A nanobody against a bacterial MmcQ/YjbR family protein

The starting design was a 120-residue nanobody (VHH) that sat with all three CDRs against a patch of helix, loop and strand on its target, a bacterial DNA-binding protein of the MmcQ/YjbR family.

Target: MPKSRKDVTSNERFAKIVKALSGHPGVTPPSDTTQSRKKFGSSGLKINDKIFAMISSKGEFVVKLPEQRVDGLVTSGKGKRFDPGHGRLMKEWLTVETTSEKVWLQLAKEAMEFVASKT

Starting design: EVQLVESGGGLVQPGRSLTLSCAASGFTIATKLMGWYRQAPGKQRELVAAISIFRTYYIDSVRGRFTISRDNAKNSIYLQMNSLRPEDTALYYCARSSGYGVETFTADYWGQGTQVTVSS

In silico complex, binder last:
């Protein structure tokens, strides 16, 4: 039946982030092609072929940040560590818990710079 | 091979302007943290300005007078230096950082430098 309101709103908000960042050199927009089973990174924004932001299978906005930055955001209540499944929490991935488009864009930009630095 | 080539230095009177250029080769600057350092005689090299994808940084003594910029099409960064003072006299180096935040600049490649001398 219909997708949850959270999923629809999150996907629409993410699409705006994609539009805002896709003009930068090295940025590849997410693949919108439906996949039979999930492939890591197929639905995410990439910089230099490395994913830095995505919408999870649960409709959550997830960004890649340094572990210490993730720890600080979790401690301040701005997000939680991303669980890609099976209860394994990722050290460098944050699930963002606000619905603010401004905050999403700010975190996506930070993630983009972090991931770009590694390439 | 990574190369950074600075140009545009010279001798100028106080209050005048100069533009420094840094042409990069061997990598694409568009997604890198880049910066300008300077080293005055008898002093340690200091970061003066930095530019990332979204942000710029300046030390207090040059804020409002110097402007760092990036031209991705020319694979180059620039430093516009206005209202130059004798204390801006230094050898100016272009640098690439291995870090990602302007506040955590860690230079891994340097240019040869271009001399700026501000004197009457």
């Amino acid at each position: 039946m219909p997708k949850s309101r959270k999923d629809v709103t999150s996907n629409e908000r993410f699409a705006k982030i994609v539009k805002a960042l896709s003009g930068h050199p090295g940025v590849t927009p997410p693949s919108d092609t439906t996949q039979s089973r999930k492939k890591f990174g197929s639905s995410g924004l990439k910089i230099n072929d490395k994913i830095f932001a995505m919408i999870s299978s649960k409709g959550e906005f997830v960004v890649k940040l340094p572990e210490q930055r993730v720890d600080g955001l979790v401690t301040s209540g701005k997000g939680k560590r991303f669980d890609p499944g099976h209860g394994r929490l990722m050290k460098e991935w944050l699930t963002v818990e606000t619905t603010s488009e401004k905050v999403w864009l700010q975190l996506a930009k930070e993630a983009m710079e972090f991931v770009a630095s590694k390439t | 091979e990574v190369q950074l080539v600075e140009s545009g230095g010279g001798l100028v009177q106080p209050g005048r302007s100069l533009t420094l250029s840094c042409a990069a080769s061997g990598f694409t600057i568009a997604t890198k943290l880049m910066g300008w350092y300077r080293q005055a005689p008898g002093k340690q090299r200091e970061l003066v300005a930095a530019i990332s994808i979204f942000r710029t940084y300046y030390i207090d003594s040059v804020r409002g007078r110097f402007t760092i910029s990036r031209d991705n099409a020319k694979n180059s960064i620039y430093l516009q230096m206005n209202s130059l003072r004798p204390e801006d006299t230094a050898l100016y180096y272009c640098a690439r950082s291995s870090g990602y935040g302007v506040e955590t600049f860690t230079a891994d490649y340097w240019g040869q430098g271009t001399q700026v001398t501000v004197s009457s």

All structures and effects described here were computed, and none was measured by experiment. Residues are numbered sequentially along each chain, without an antibody numbering scheme.

The binder's CDR2, from Ser52 to Arg55, gathered around Glu113 on a target helix. In CDR1, Ala30, Thr31 and Lys32 reached the target's Pro25, Ile47, Asn48 and Thr119, while CDR3 contributed Tyr100.

The first design changed the binder's Thr31 to Ile and Tyr100 to Val. Thr31 had rested on target Ile47 and hydrogen-bonded to Asn48, and Tyr100 had lain against target Pro66, Glu113 and Phe114. Following these mutations, the nanobody was predicted to bind more weakly. It had no reliable placement, and the loss of either the hydroxyl or the aromatic ring could have been responsible.

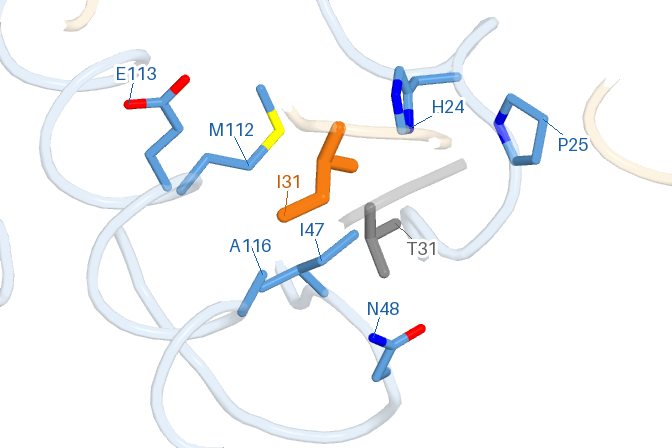
Thr31 to Ile, with the old side chain in gray, the new one in orange, and target residues, including Ile47 and Asn48, in blue. Dashes in these pictures mark polar contacts in a single prediction; the text counts only contacts that most of the models share.

Ile53 to Tyr, evaluated next, replaced a CDR2 side chain that leaned on target Met112 and Glu113. The result was a looser predicted binder than the starting design. No dependable pose emerged, perhaps because the ring needed more room than isoleucine.

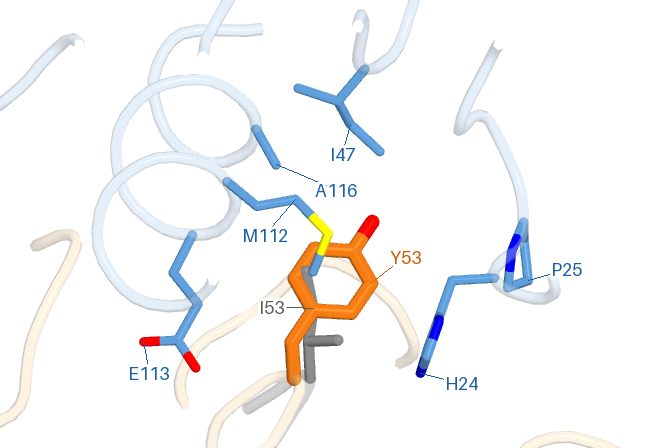
Ile53 to Tyr, near target Ile47, Met112 and Glu113.

Ile29 to Val in CDR1 and Thr106 to Ser in CDR3 each trimmed a residue with no lasting target contact. When they were introduced, predicted binding improved, and this became the working design, the base for further mutations. Neither new residue engaged the target, but the binder's Lys32 gained a hydrogen bond to the backbone of target Ala116. A shift in loop posture may have helped, though this design alone could not separate the two mutations.

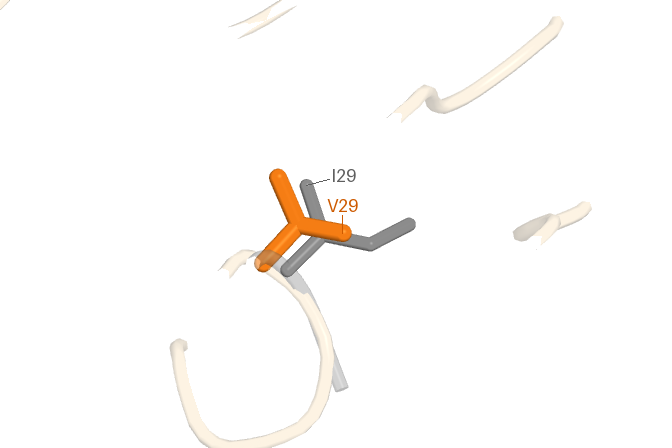
Ile29 to Val, with no target residue near enough to show.

Arg55 to Asn removed a CDR2 charge that had originally paired with target Glu113 but only grazed it in the working design. Following this mutation, the nanobody was predicted to bind more strongly, and Asn55 was kept. It too only brushed Glu113, but the backbone of the binder's Ile53 gained a hydrogen bond to that glutamate. The shorter side chain may have let the loop settle around the carboxylate.

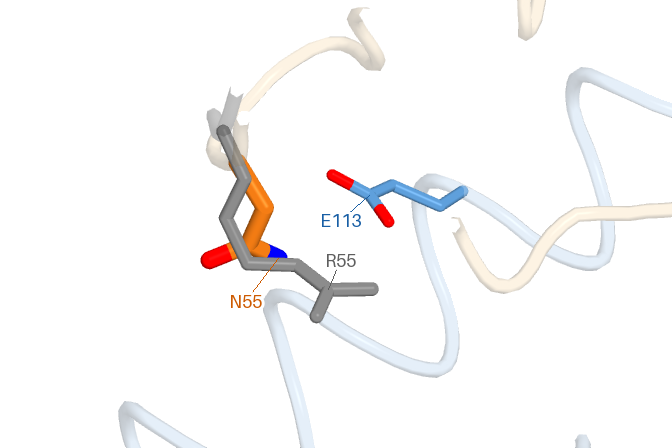
Arg55 to Asn, beside target Glu113.

Ile53 to Tyr was then evaluated in this new setting, where the isoleucine had its backbone bond as well as its packing against target Met112 and Glu113. The resulting binder was computed to be far looser than the working design. It could not be placed with confidence, which again suggested crowding.

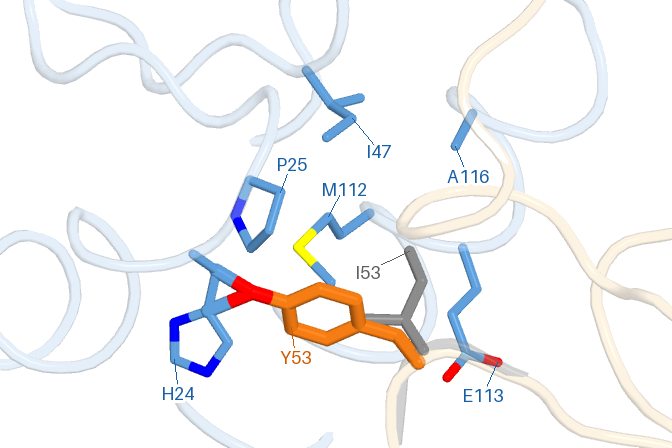
Ile53 to Tyr, among target Pro25, Met112, Glu113 and Ala116.

Gly99 to Arg added a long, charged side chain where CDR3 skimmed target Ser117. With it in place, predicted binding held steady, and the working design kept glycine. The arginine made only the same glancing contact and apparently found no partner for its charge.

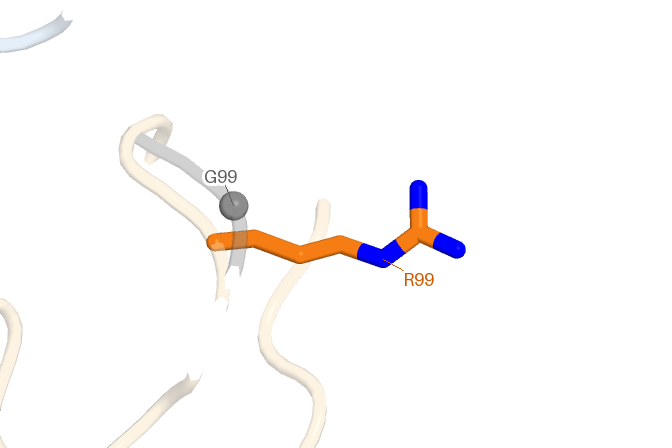
Gly99 to Arg, with no target residue within drawing range.

The next design combined Lys32 to Leu with Asn55 to Ile. Lys32 had been hydrogen-bonding to the backbone of target Ser117 and Thr119, and Asn55 had lightly touched Glu113. Following the pair, modelled binding was much weaker, with no settled pose. Leucine cannot donate side-chain hydrogen bonds to backbone carbonyls, which is a plausible cause, but a branched hydrophobic residue at 55 might also have disturbed CDR2.

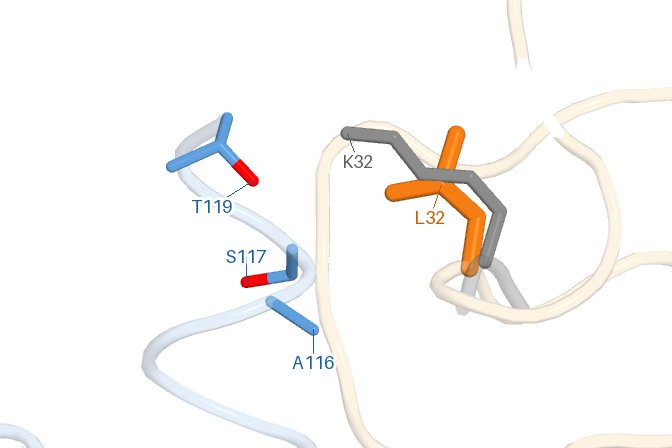
Lys32 to Leu, overlaid on the earlier design's pose, with target Ala116, Ser117 and Thr119.

Ile53 to Phe put a purely hydrophobic ring in place of the side chain lying against target Met112 and Glu113. This gave a far looser predicted binder than the working design, and its position on the target was uncertain. Since phenylalanine lacks tyrosine's hydroxyl, ring size or shape was the likelier problem for both.

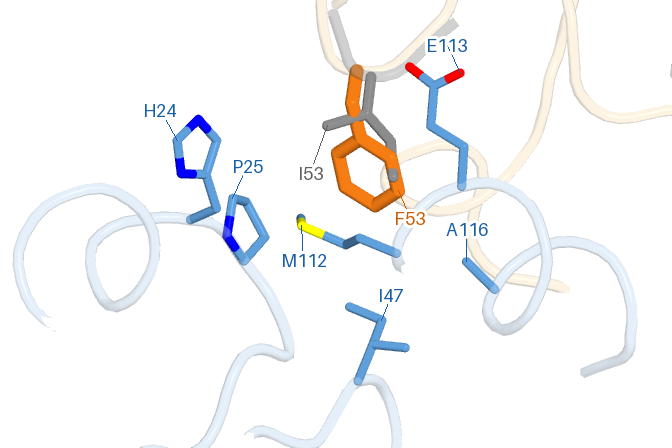
Ile53 to Phe, facing target Ile47, Met112 and Glu113.

Ser52 to Arg exchanged a small CDR2 hydroxyl, hydrogen-bonded to target Glu113, for a positive charge. When it was introduced, predicted binding declined sharply. There was no trustworthy pose to inspect, but arginine may have been too large for the serine's space despite its complementary charge.

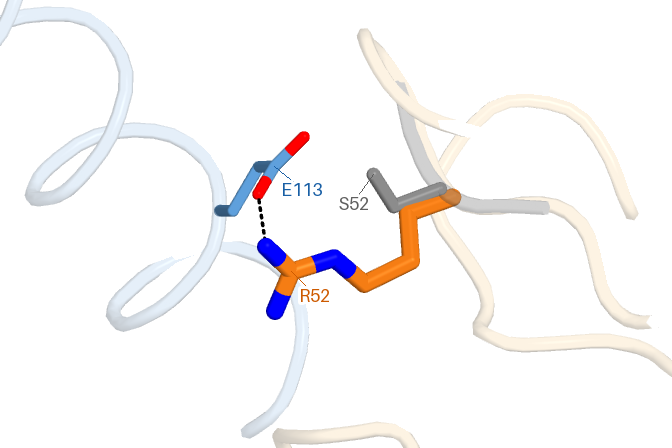
Ser52 to Arg, next to target Glu113.

Thr31 to Ser came together with Tyr100 to Met. In the working design, Thr31 touched target Ile47, while Tyr100 covered Pro66, Glu110, Glu113 and Phe114 and hydrogen-bonded to Glu110. Following these mutations, the nanobody was expected to bind far more weakly, and no clear pose was found. Losing the broad tyrosine contact seemed the likelier cause, although Tyr100 was never changed alone.

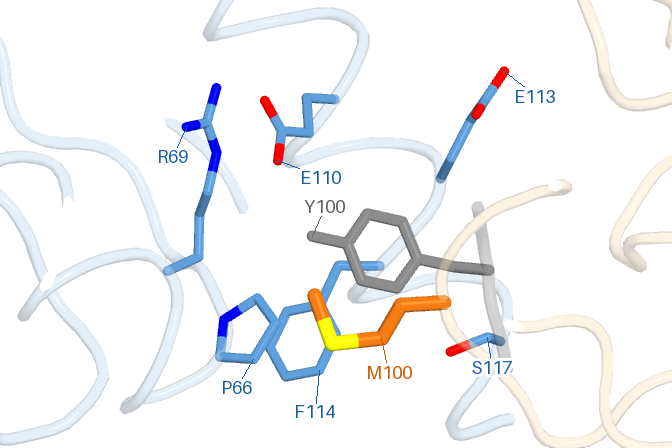
Tyr100 to Met, overlaid on the earlier design's pose, with target Pro66, Glu110, Glu113 and Phe114.

Ser52 to Asn substituted a neutral amide for the hydroxyl bonded to target Glu113. The resulting binder was predicted to be far looser than the working design and lacked a reliable placement. Asparagine can also donate hydrogen bonds, so serine's small size and exact reach probably mattered more than polarity alone.

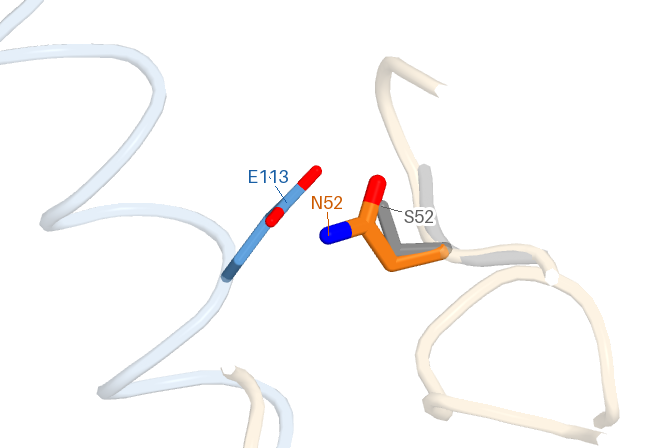
Ser52 to Asn, superimposed on the earlier design's pose beside target Glu113.

Ser106 to Thr restored the starting residue at a CDR3 position with no regular target contact. When it was introduced, computed binding stayed about level, and Ser106 was retained. Threonine made no steady contact either. This indifference suggested that Val29 had supplied the earlier gain from the paired mutations.

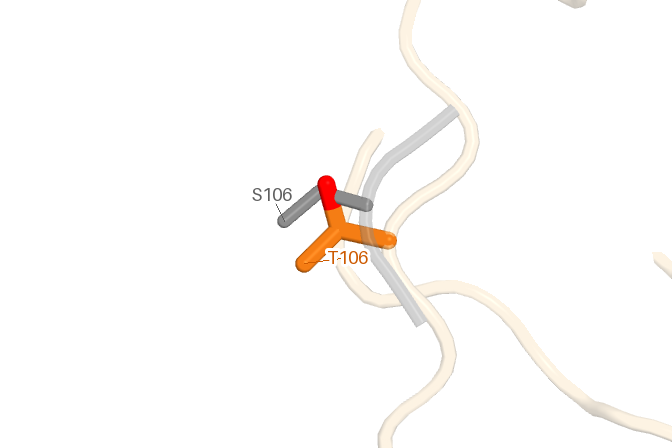
Ser106 to Thr, with no target residue close enough to appear.

Phe54 to Tyr added a hydroxyl to a CDR2 residue nestled among target Leu21, His24, Lys109, Met112 and Glu113, with its backbone bonded to Glu113. Following this mutation, predicted binding was much weaker, and no convincing pose remained. The partly hydrophobic pocket probably offered the hydroxyl neither space nor a partner to offset the cost of burying it.

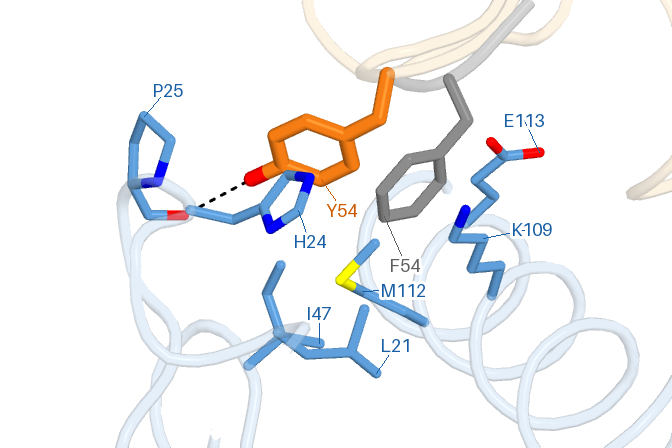
Phe54 to Tyr, among target Leu21, His24, Lys109, Met112 and Glu113.

Gly101 to Lys was evaluated at a CDR3 position that had made no consistent contact. It gave a tighter predicted binder than the working design and was carried forward. The lysine lay against target Glu110 and formed a salt bridge with it. It also came near the target's positively charged Arg69, but the new pairing appeared to outweigh that repulsion.

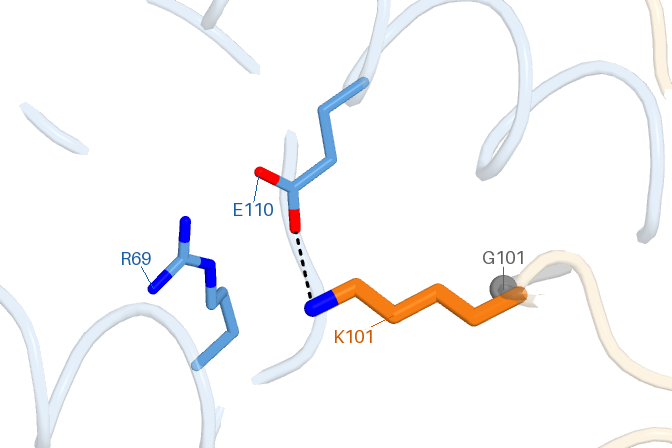
Gly101 to Lys, with target Arg69 and Glu110.

Phe54 to Pro replaced the residue that occupied the pocket by target Leu21 and Met112 and bonded through its backbone to Glu113. When it entered the working design, modelled binding declined steeply, leaving no dependable pose. Proline has neither an aromatic ring nor a backbone NH, so it probably sacrificed both interactions.

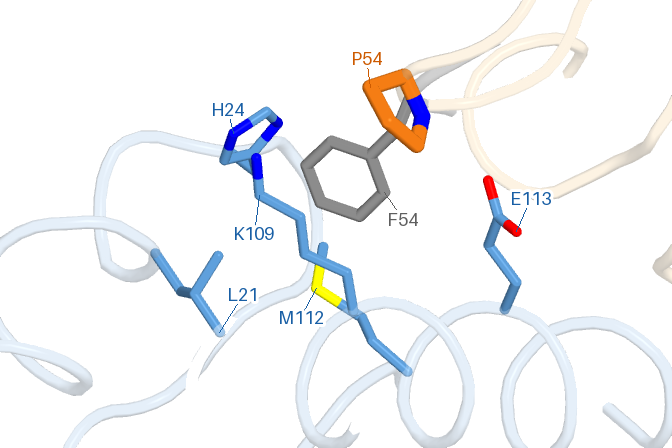
Phe54 to Pro, laid onto the earlier design's pose near target Leu21, His24, Met112 and Glu113.

Thr31 to His enlarged a CDR1 residue that by then only brushed target Pro25, Ile47, Asn48 and Ala116. Following this mutation, the nanobody was predicted to bind about as strongly as before, and Thr31 stayed. Histidine pressed against Ile47 and Ala116 and hydrogen-bonded to Asn48 and the backbone of Pro25. However, the binder's Ala30 lost its contact with Pro25, so gains and losses may have cancelled.

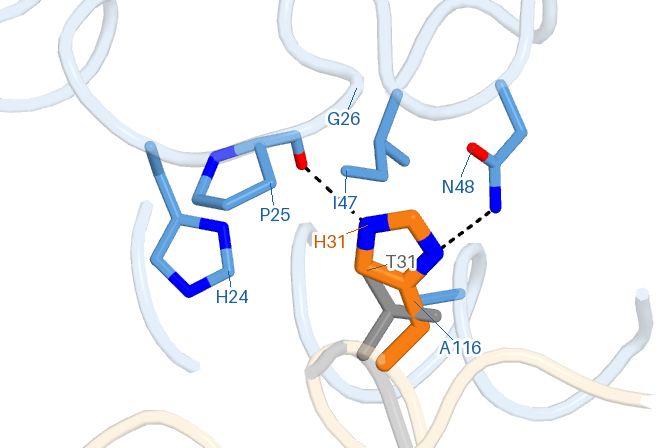
Thr31 to His, with target Pro25, Ile47, Asn48 and Ala116.

Ser52 to Lys placed a flexible, charged side chain where serine hydrogen-bonded to target Glu113. The resulting binder was computed to be looser than the working design. Lysine did form a salt bridge with Glu113, but the binder's Ile53 and Phe54 both lost their backbone bonds to it. A larger residue at 52 seemed to disrupt the loop's grip, which would also fit the arginine and asparagine results.

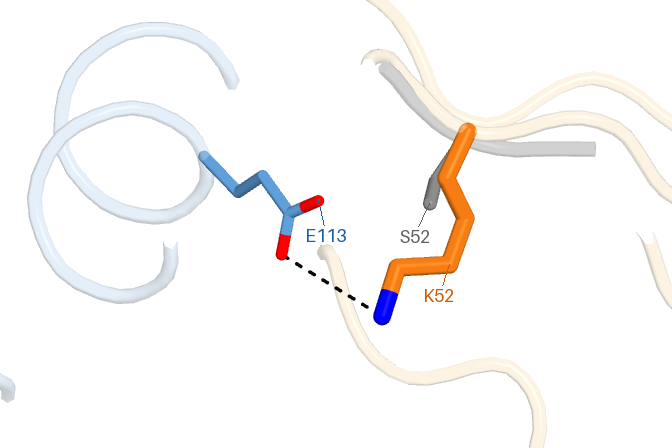
Ser52 to Lys, beside target Glu113.

Ala30 to Val enlarged the CDR1 side chain resting on target Pro25. When it was introduced, predicted binding held steady, and alanine was kept. Valine rested on the same proline, and its extra bulk apparently added little.

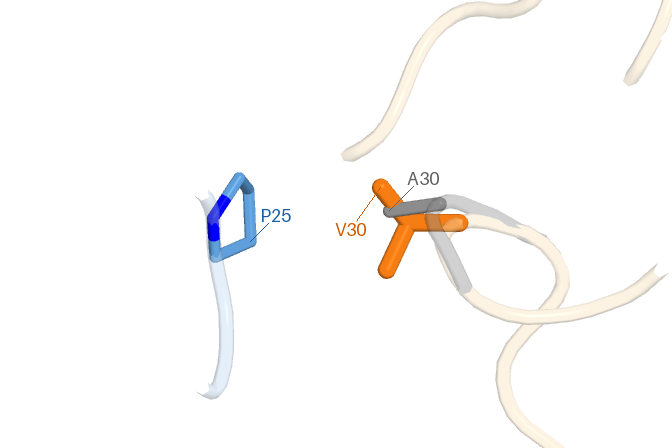
Ala30 to Val, against target Pro25.

The best design overall carried Ile29 to Val, Arg55 to Asn, Gly101 to Lys and Thr106 to Ser. It was predicted to bind far better than the starting design, with moderate confidence in the modelled interface.

Final design: EVQLVESGGGLVQPGRSLTLSCAASGFTVATKLMGWYRQAPGKQRELVAAISIFNTYYIDSVRGRFTISRDNAKNSIYLQMNSLRPEDTALYYCARSSGYKVETFSADYWGQGTQVTVSS

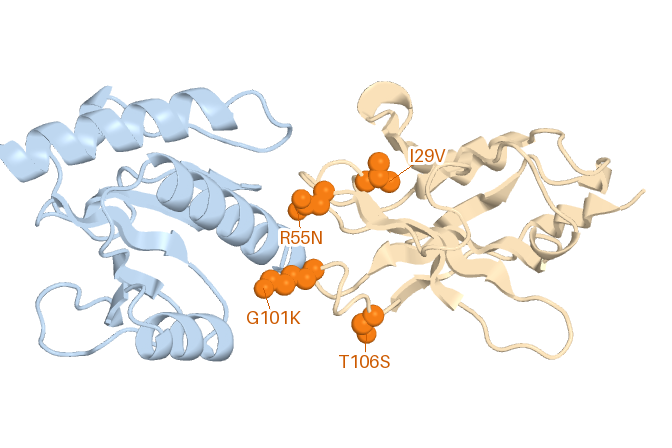
The final complex, with the target in pale blue, the binder in pale orange, and side chains that differ from the start as orange spheres.

The predictions favored a binder that held target Glu113 with a small serine at 52 and the backbone of residues 53 and 54. Beside that network, they favored aliphatic Ile53 against target Met112 and the unsubstituted ring of Phe54 by target Leu21 and His24. Larger residues at 52, aromatics at 53, and tyrosine or proline at 54 were the changes to avoid. Neutral Asn55, and probably Val29, appeared to help indirectly.

Positive charge was favored at binder position 101, within reach of target Glu110, but brought no benefit at 52, 55 or 99. The predictions also supported keeping aromatic Tyr100 over target Pro66 and Phe114, and Lys32 as a donor to the target's C-terminal backbone, though both were replaced only alongside another mutation. Binder positions 30, 31, 99 and 106 tolerated the single substitutions tried, with no predicted gain.